# A minibinder for a calcineurin-like phosphoesterase domain

The surface our binder covers consists of an exposed strand, a neighboring helix and several loops. It belongs to a calcineurin-like phosphoesterase superfamily domain-containing protein from the Terrabacteria group.

Target sequence: MDKIAVISDIHSNLPALEAVVRDIRRRHIRRIVCLGDLVGKGPQPCEAVDRIRELCETTVQGNWDHGINNPQDKETGLWQQRLLGTERLRYLR

The starting binder has 84 residues: QSRLERFIDSLSSKALRKFARKLAKKFKRAAKRAKKRGGGSGGIGVLIIVKSSEPLSDVLKIIFFLKDLFDFDNYPVKVIIELN

The binder's second strand pairs with the target's strand from D2 to S8, while its third helix lies across target I4, V6, V33 and L35. All structures and binding changes here come from computation, and none is measured. Each design is compared with the incumbent, the best binder so far.

## The pairing strand and the helix beside it

We begin with P to I at position 76 and L to R at position 83. Binder P76, in the loop before the strand, touches target I10 and A16; L83 touches target D2 and I4. Which binds more tightly, this design or the start?

Result: This design, by a large predicted margin, and it becomes the incumbent. I76 additionally reaches target L17 and V20, while R83 keeps the leucine's contacts. Fuller coverage of a hydrophobic patch is the likely reason, though the replacements come together.

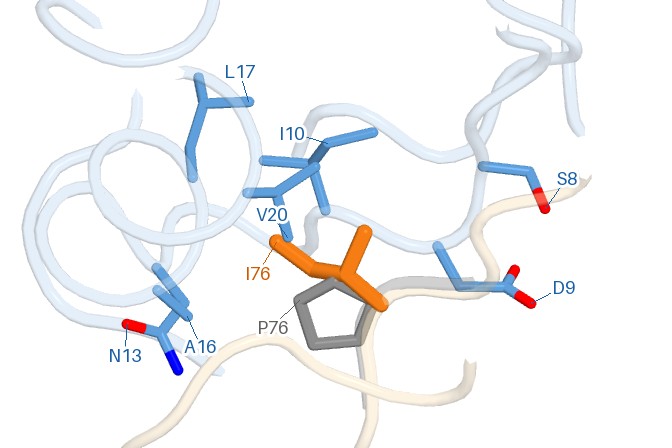
P to I at position 76 near target I10, A16, L17 and V20, with the old side chain gray, the new one orange and target residues blue. In every panel, a dashed line is a polar contact in that particular model; only those that persist from model to model count as bonds in the text.

Now take K to R at position 67 and K to P at position 78. Binder K67 forms salt bridges with target D9 and D37; K78 forms one with D23 and touches I7, V20 and I24. Upgrade or downgrade?

Result: Neither; a predicted sideways move, so the incumbent stays. R67 keeps its salt bridges and hydrogen-bonds to target S8. P78 retains only V20, and binder V77 loses its backbone bond to S8. Gains and losses may cancel.

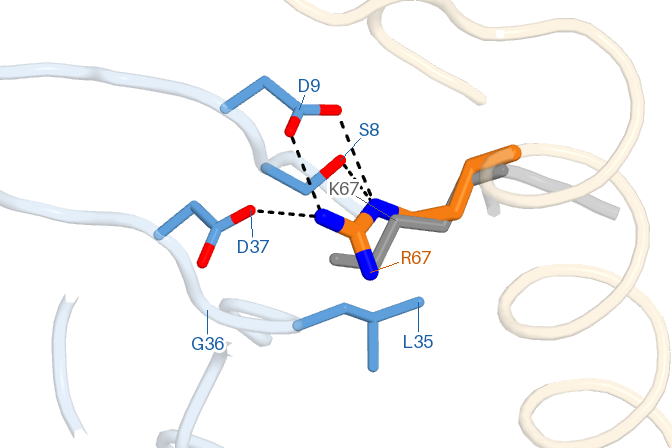
K to R at position 67, with target S8, D9, L35 and D37.

Consider I to V at position 63 and I to F at position 76. Binder I63 rests against target V6 and L35, and I76 covers I10, A16, L17 and V20. What is the verdict?

Result: Unfavorable, with weaker predicted binding. The shorter V63 loses target V6, while F76 adds I7. Either a gap under the helix or an awkwardly fitting ring could be responsible.

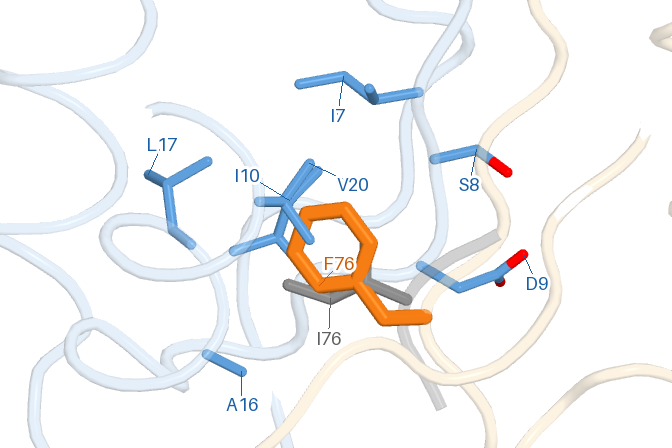
I to F at position 76, with target I7, I10, A16, L17 and V20.

Next come I to L at position 76, on that same patch, and E to Q at position 82, where the glutamate touches target K3. Is the association less stable?

Result: Yes, it is predicted to be less stable. Both new residues keep the old partners, so contacts do not explain the loss. Isoleucine's shape may matter, or the negative charge beside target K3.

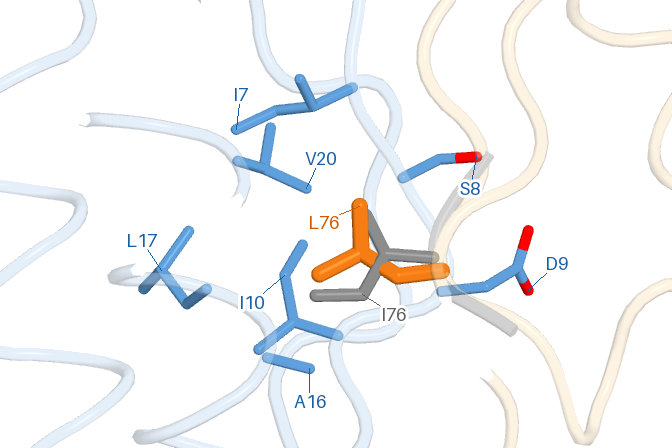
I to L at position 76, with target I10, A16, L17 and V20.

Try F to Y at position 64 and K to Q at position 78. Binder F64 lies against target L35 and V60, and K78 pairs with target D23. What happens to binding?

Result: It strengthens in the prediction, and this design becomes the incumbent. Y64 keeps the ring's contacts and adds a hydrogen bond to the backbone of target Q61. Q78 trades the salt bridge for a hydrogen bond and loses I24. The tyrosine hydroxyl is a plausible source of the gain, but is not tested alone.

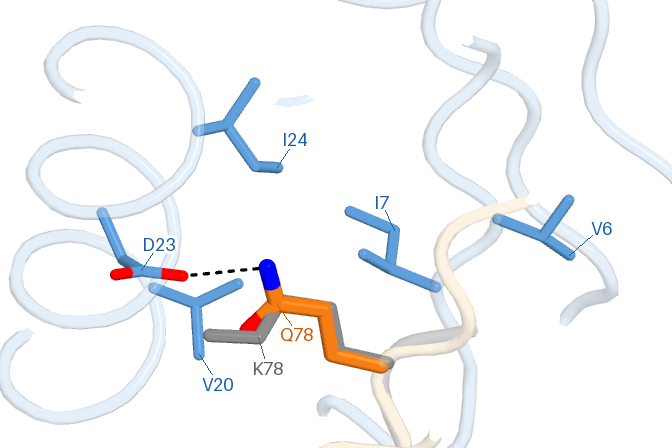
K to Q at position 78, with target I7, V20, D23 and I24.

Now take Q to K at position 78 and V to L at position 79. Binder Q78 hydrogen-bonds to target D23, and V79 pairs with the backbone of target V6. Which binds more tightly, this design or the incumbent?

Result: The incumbent, by a large predicted margin. The D23 salt bridge returns and the backbone pairing survives, so contacts offer no explanation. Earlier incumbents carried K78, which casts suspicion on L79: leucine favors strands less than the beta-branched valine does.

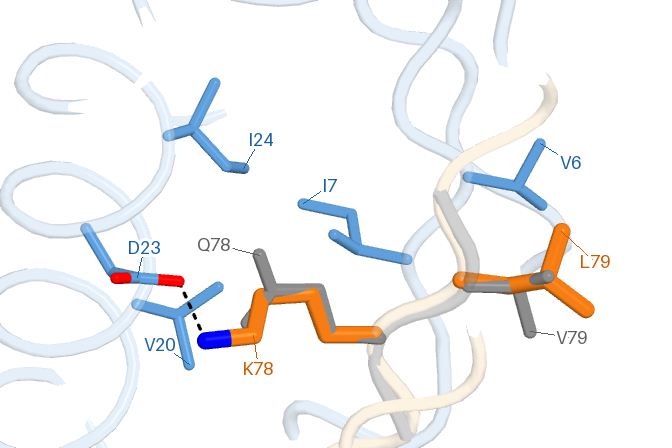
Q to K at position 78 and V to L at position 79, with target V6, I7, V20 and D23.

## Facing the target's helix

Consider L to A at position 47 and Q to F at position 78. Binder L47 only grazes target R27, while Q78 touches I7 and V20 and bonds to D23. Upgrade or downgrade?

Result: Neither; predicted binding is similar. A47 remains marginal, and F78 lies against target V20, D23 and I24. Nonpolar contact may compensate for the missing hydrogen bond.

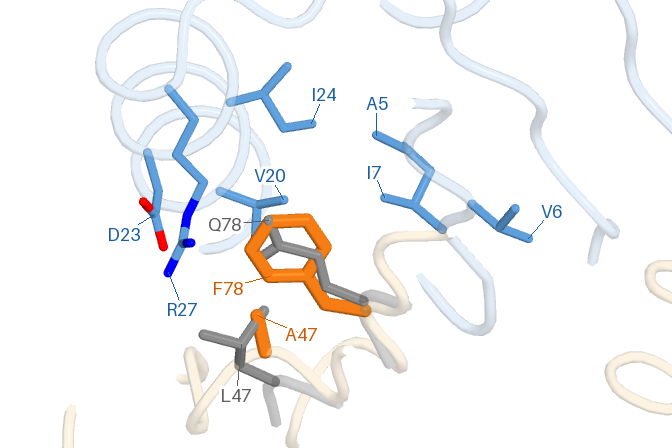
Q to F at position 78 and L to A at position 47, with target V20, D23, I24 and R27.

Suppose we make G to A at position 43 and Q to A at position 78. Binder G43 brushes target A16, and Q78 still holds D23. What is the verdict?

Result: Indifferent, with no real predicted change. A43 has no lasting contact, and A78 only skims target V6, I7 and V20. The D23 bond appears dispensable, although binder I44 and K67 pick up contacts with target A19 and L35 that could mask a cost.

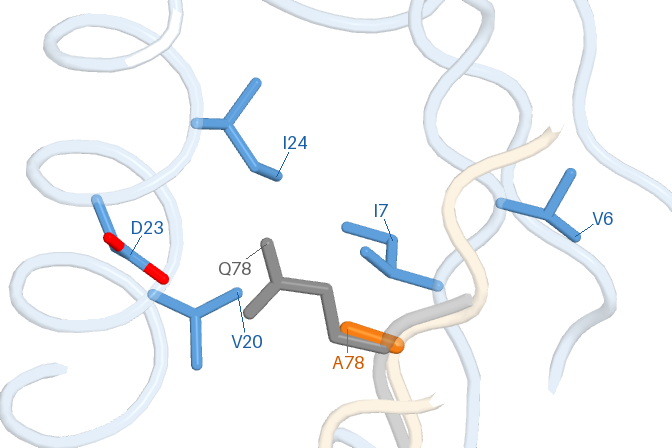
Q to A at position 78, with target V6, I7, V20 and D23.

Next are G to N at position 43, lightly touching target A16, and I to L at position 63, against target V6 and L35. Is the association less stable?

Result: No, it is predicted to be more stable, and this design becomes the incumbent. N43 grazes target P15, A16 and A19, and L63 keeps V6 but releases L35. Binder K67 now touches L35 and hydrogen-bonds to its backbone, giving up D9. The helix may sit better, though neither replacement can take sole credit.

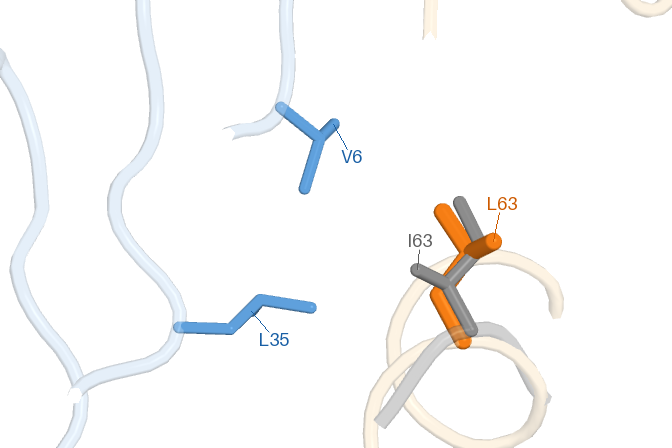
I to L at position 63, with target V6 and L35.

## The ends of the strand and their neighbors

Take L to I at position 63 and V to F at position 77. Binder L63 touches target V6, and V77 pairs with the backbone of target S8. What happens to binding?

Result: It weakens in the prediction. F77 keeps the pairing and I63 regains target L35. Binder K67 swaps its L35 backbone bond for the D9 salt bridge, and binder D68 loses a hydrogen bond to target N63. This rearrangement could be the cause, as could phenylalanine's bulk.

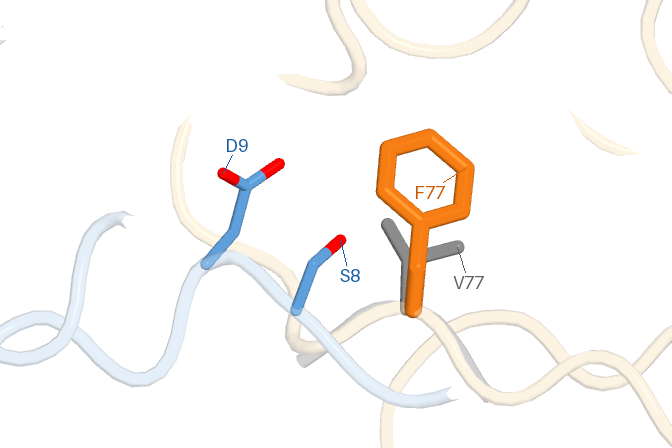
V to F at position 77, with target S8 and D9.

Now try N to Y at position 74 and R to N at position 83. Binder N74 brushes target N13 and K41; R83 touches target D2 and I4. Which binds more tightly, this design or the incumbent?

Result: The incumbent is predicted to. Y74 settles against target K41, and N83 keeps the backbone bond to D2 but loses I4. Binder E82 gains a salt bridge to target K3 and leaves M1. Asparagine may be too short to cover I4, though the tyrosine could also contribute.

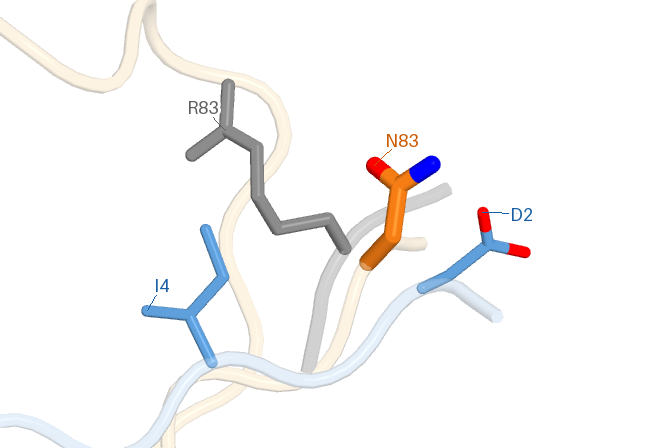
R to N at position 83, with target D2 and I4.

Consider K to Y at position 67 and N to D at position 74. Binder K67 holds target L35 and D37, while N74 is at the fringe near N13 and K41. Upgrade or downgrade?

Result: A predicted downgrade. Y67 touches target S8 and L35 and bonds to the V6 backbone, and D74 makes a backbone hydrogen bond to N13. The D37 salt bridge disappears, as does the pairing of binder V77 with S8. Trading a positive charge for a negative one near this acidic patch probably hurts.

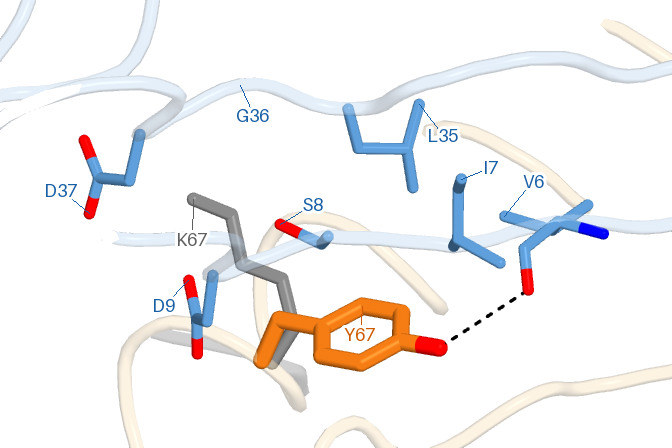
K to Y at position 67, with target V6, S8, L35 and D37.

Next come I to V at position 81 and R to L at position 83. Binder I81 pairs with target I4 and touches V6; R83 covers D2 and I4. What is the verdict?

Result: Indifferent; predicted binding hardly moves. V81 loses target V6 but keeps its pairing, and L83 keeps the arginine's contacts. This hints that the first design's gain came mainly from I76.

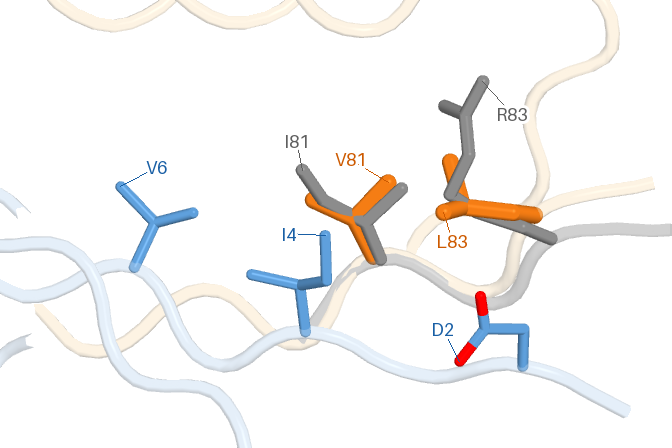
R to L at position 83 and I to V at position 81, with target D2, I4 and V6.

Take K to R at position 25, which has no consistent target contact, and R to M at position 83, beside target D2 and I4. Is the association less stable?

Result: No, predicted stability is about the same. R25 makes no lasting contact either, and M83 retains both partners, suggesting that positive charge is unnecessary at 83.

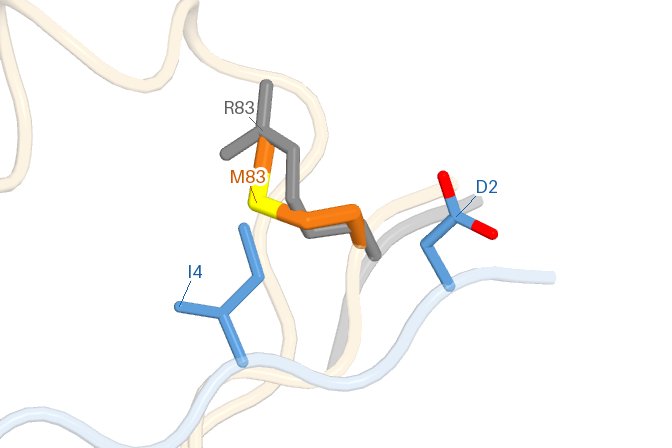
R to M at position 83, with target D2 and I4.

Now combine I to V at position 81, against target V6, with R to F at position 83, against target D2 and I4. What happens to binding?

Result: Nothing notable; predicted binding holds steady. V81 again loses target V6, F83 keeps D2 and I4, and binder E82 gains a salt bridge to target K3. The strand's end seems to have room for a ring.

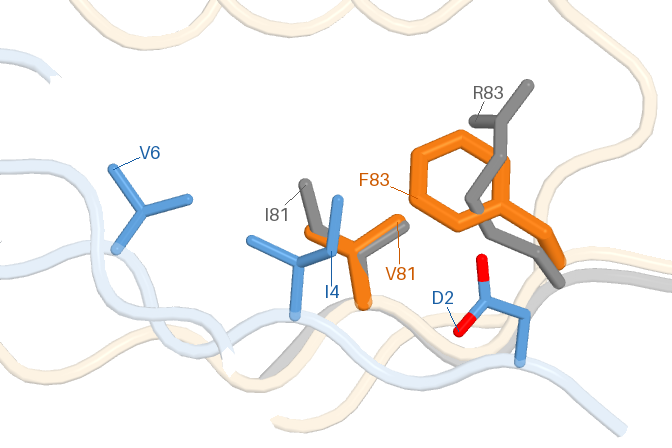
R to F at position 83 and I to V at position 81, with target D2, I4 and V6.

Consider I to V at position 80 and R to Q at position 83. Binder I80 lies against target R27 and I29, and R83 against D2 and I4. Which binds more tightly, this design or the incumbent?

Result: Neither; the predictions look equivalent. V80 keeps only target I29, while Q83 still reaches D2 and I4. Reach may matter more than polarity at 83.

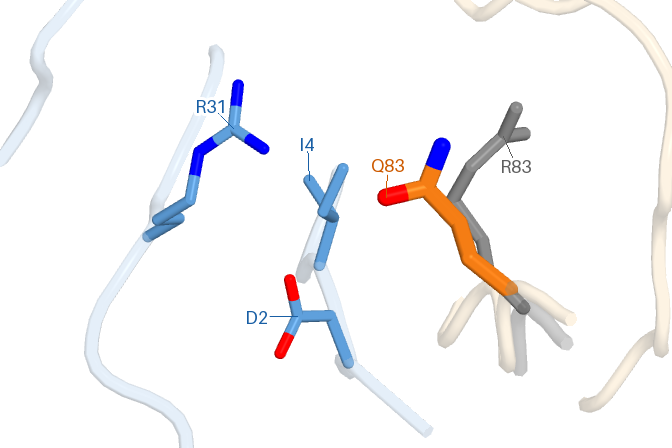
R to Q at position 83, with target D2, I4 and R31.

## The whole interface

The best design carries N43, L63, Y64, I76, Q78 and R83. It is predicted to bind far better than the start, with a confidently modelled interface.

Final sequence: QSRLERFIDSLSSKALRKFARKLAKKFKRAAKRAKKRGGGSGNIGVLIIVKSSEPLSDVLKILYFLKDLFDFDNYIVQVIIERN

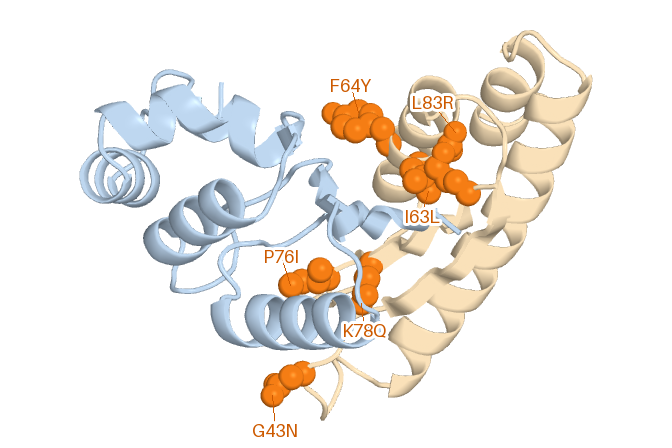
The final complex, with the target pale blue, the binder pale orange and side chains that differ from the start as orange spheres.

What does this target want? The predictions favor a strand whose binder positions 77, 79, 81 and 83 pair with target S8, V6, I4 and D2, keeping valine at 77 and 79. Just before it, they favor isoleucine at 76 over the hydrophobic patch of target I10, A16, L17 and V20.

On the binder's helix, the favored arrangement has leucines at 56, 60 and 63 covering target I4, V6 and V33, tyrosine at 64 reaching the Q61 backbone, and a positive side chain at 67 facing D37. Position 78 appears permissive, 80 and 81 accept valine, and 83 takes varied side chains that reach target I4.

Because replacements come in pairs, the warnings are tentative. The predictions argue most strongly against leucine at 79, and also against leucine or phenylalanine at 76, phenylalanine at 77, valine at 63, tyrosine at 67 and asparagine at 83.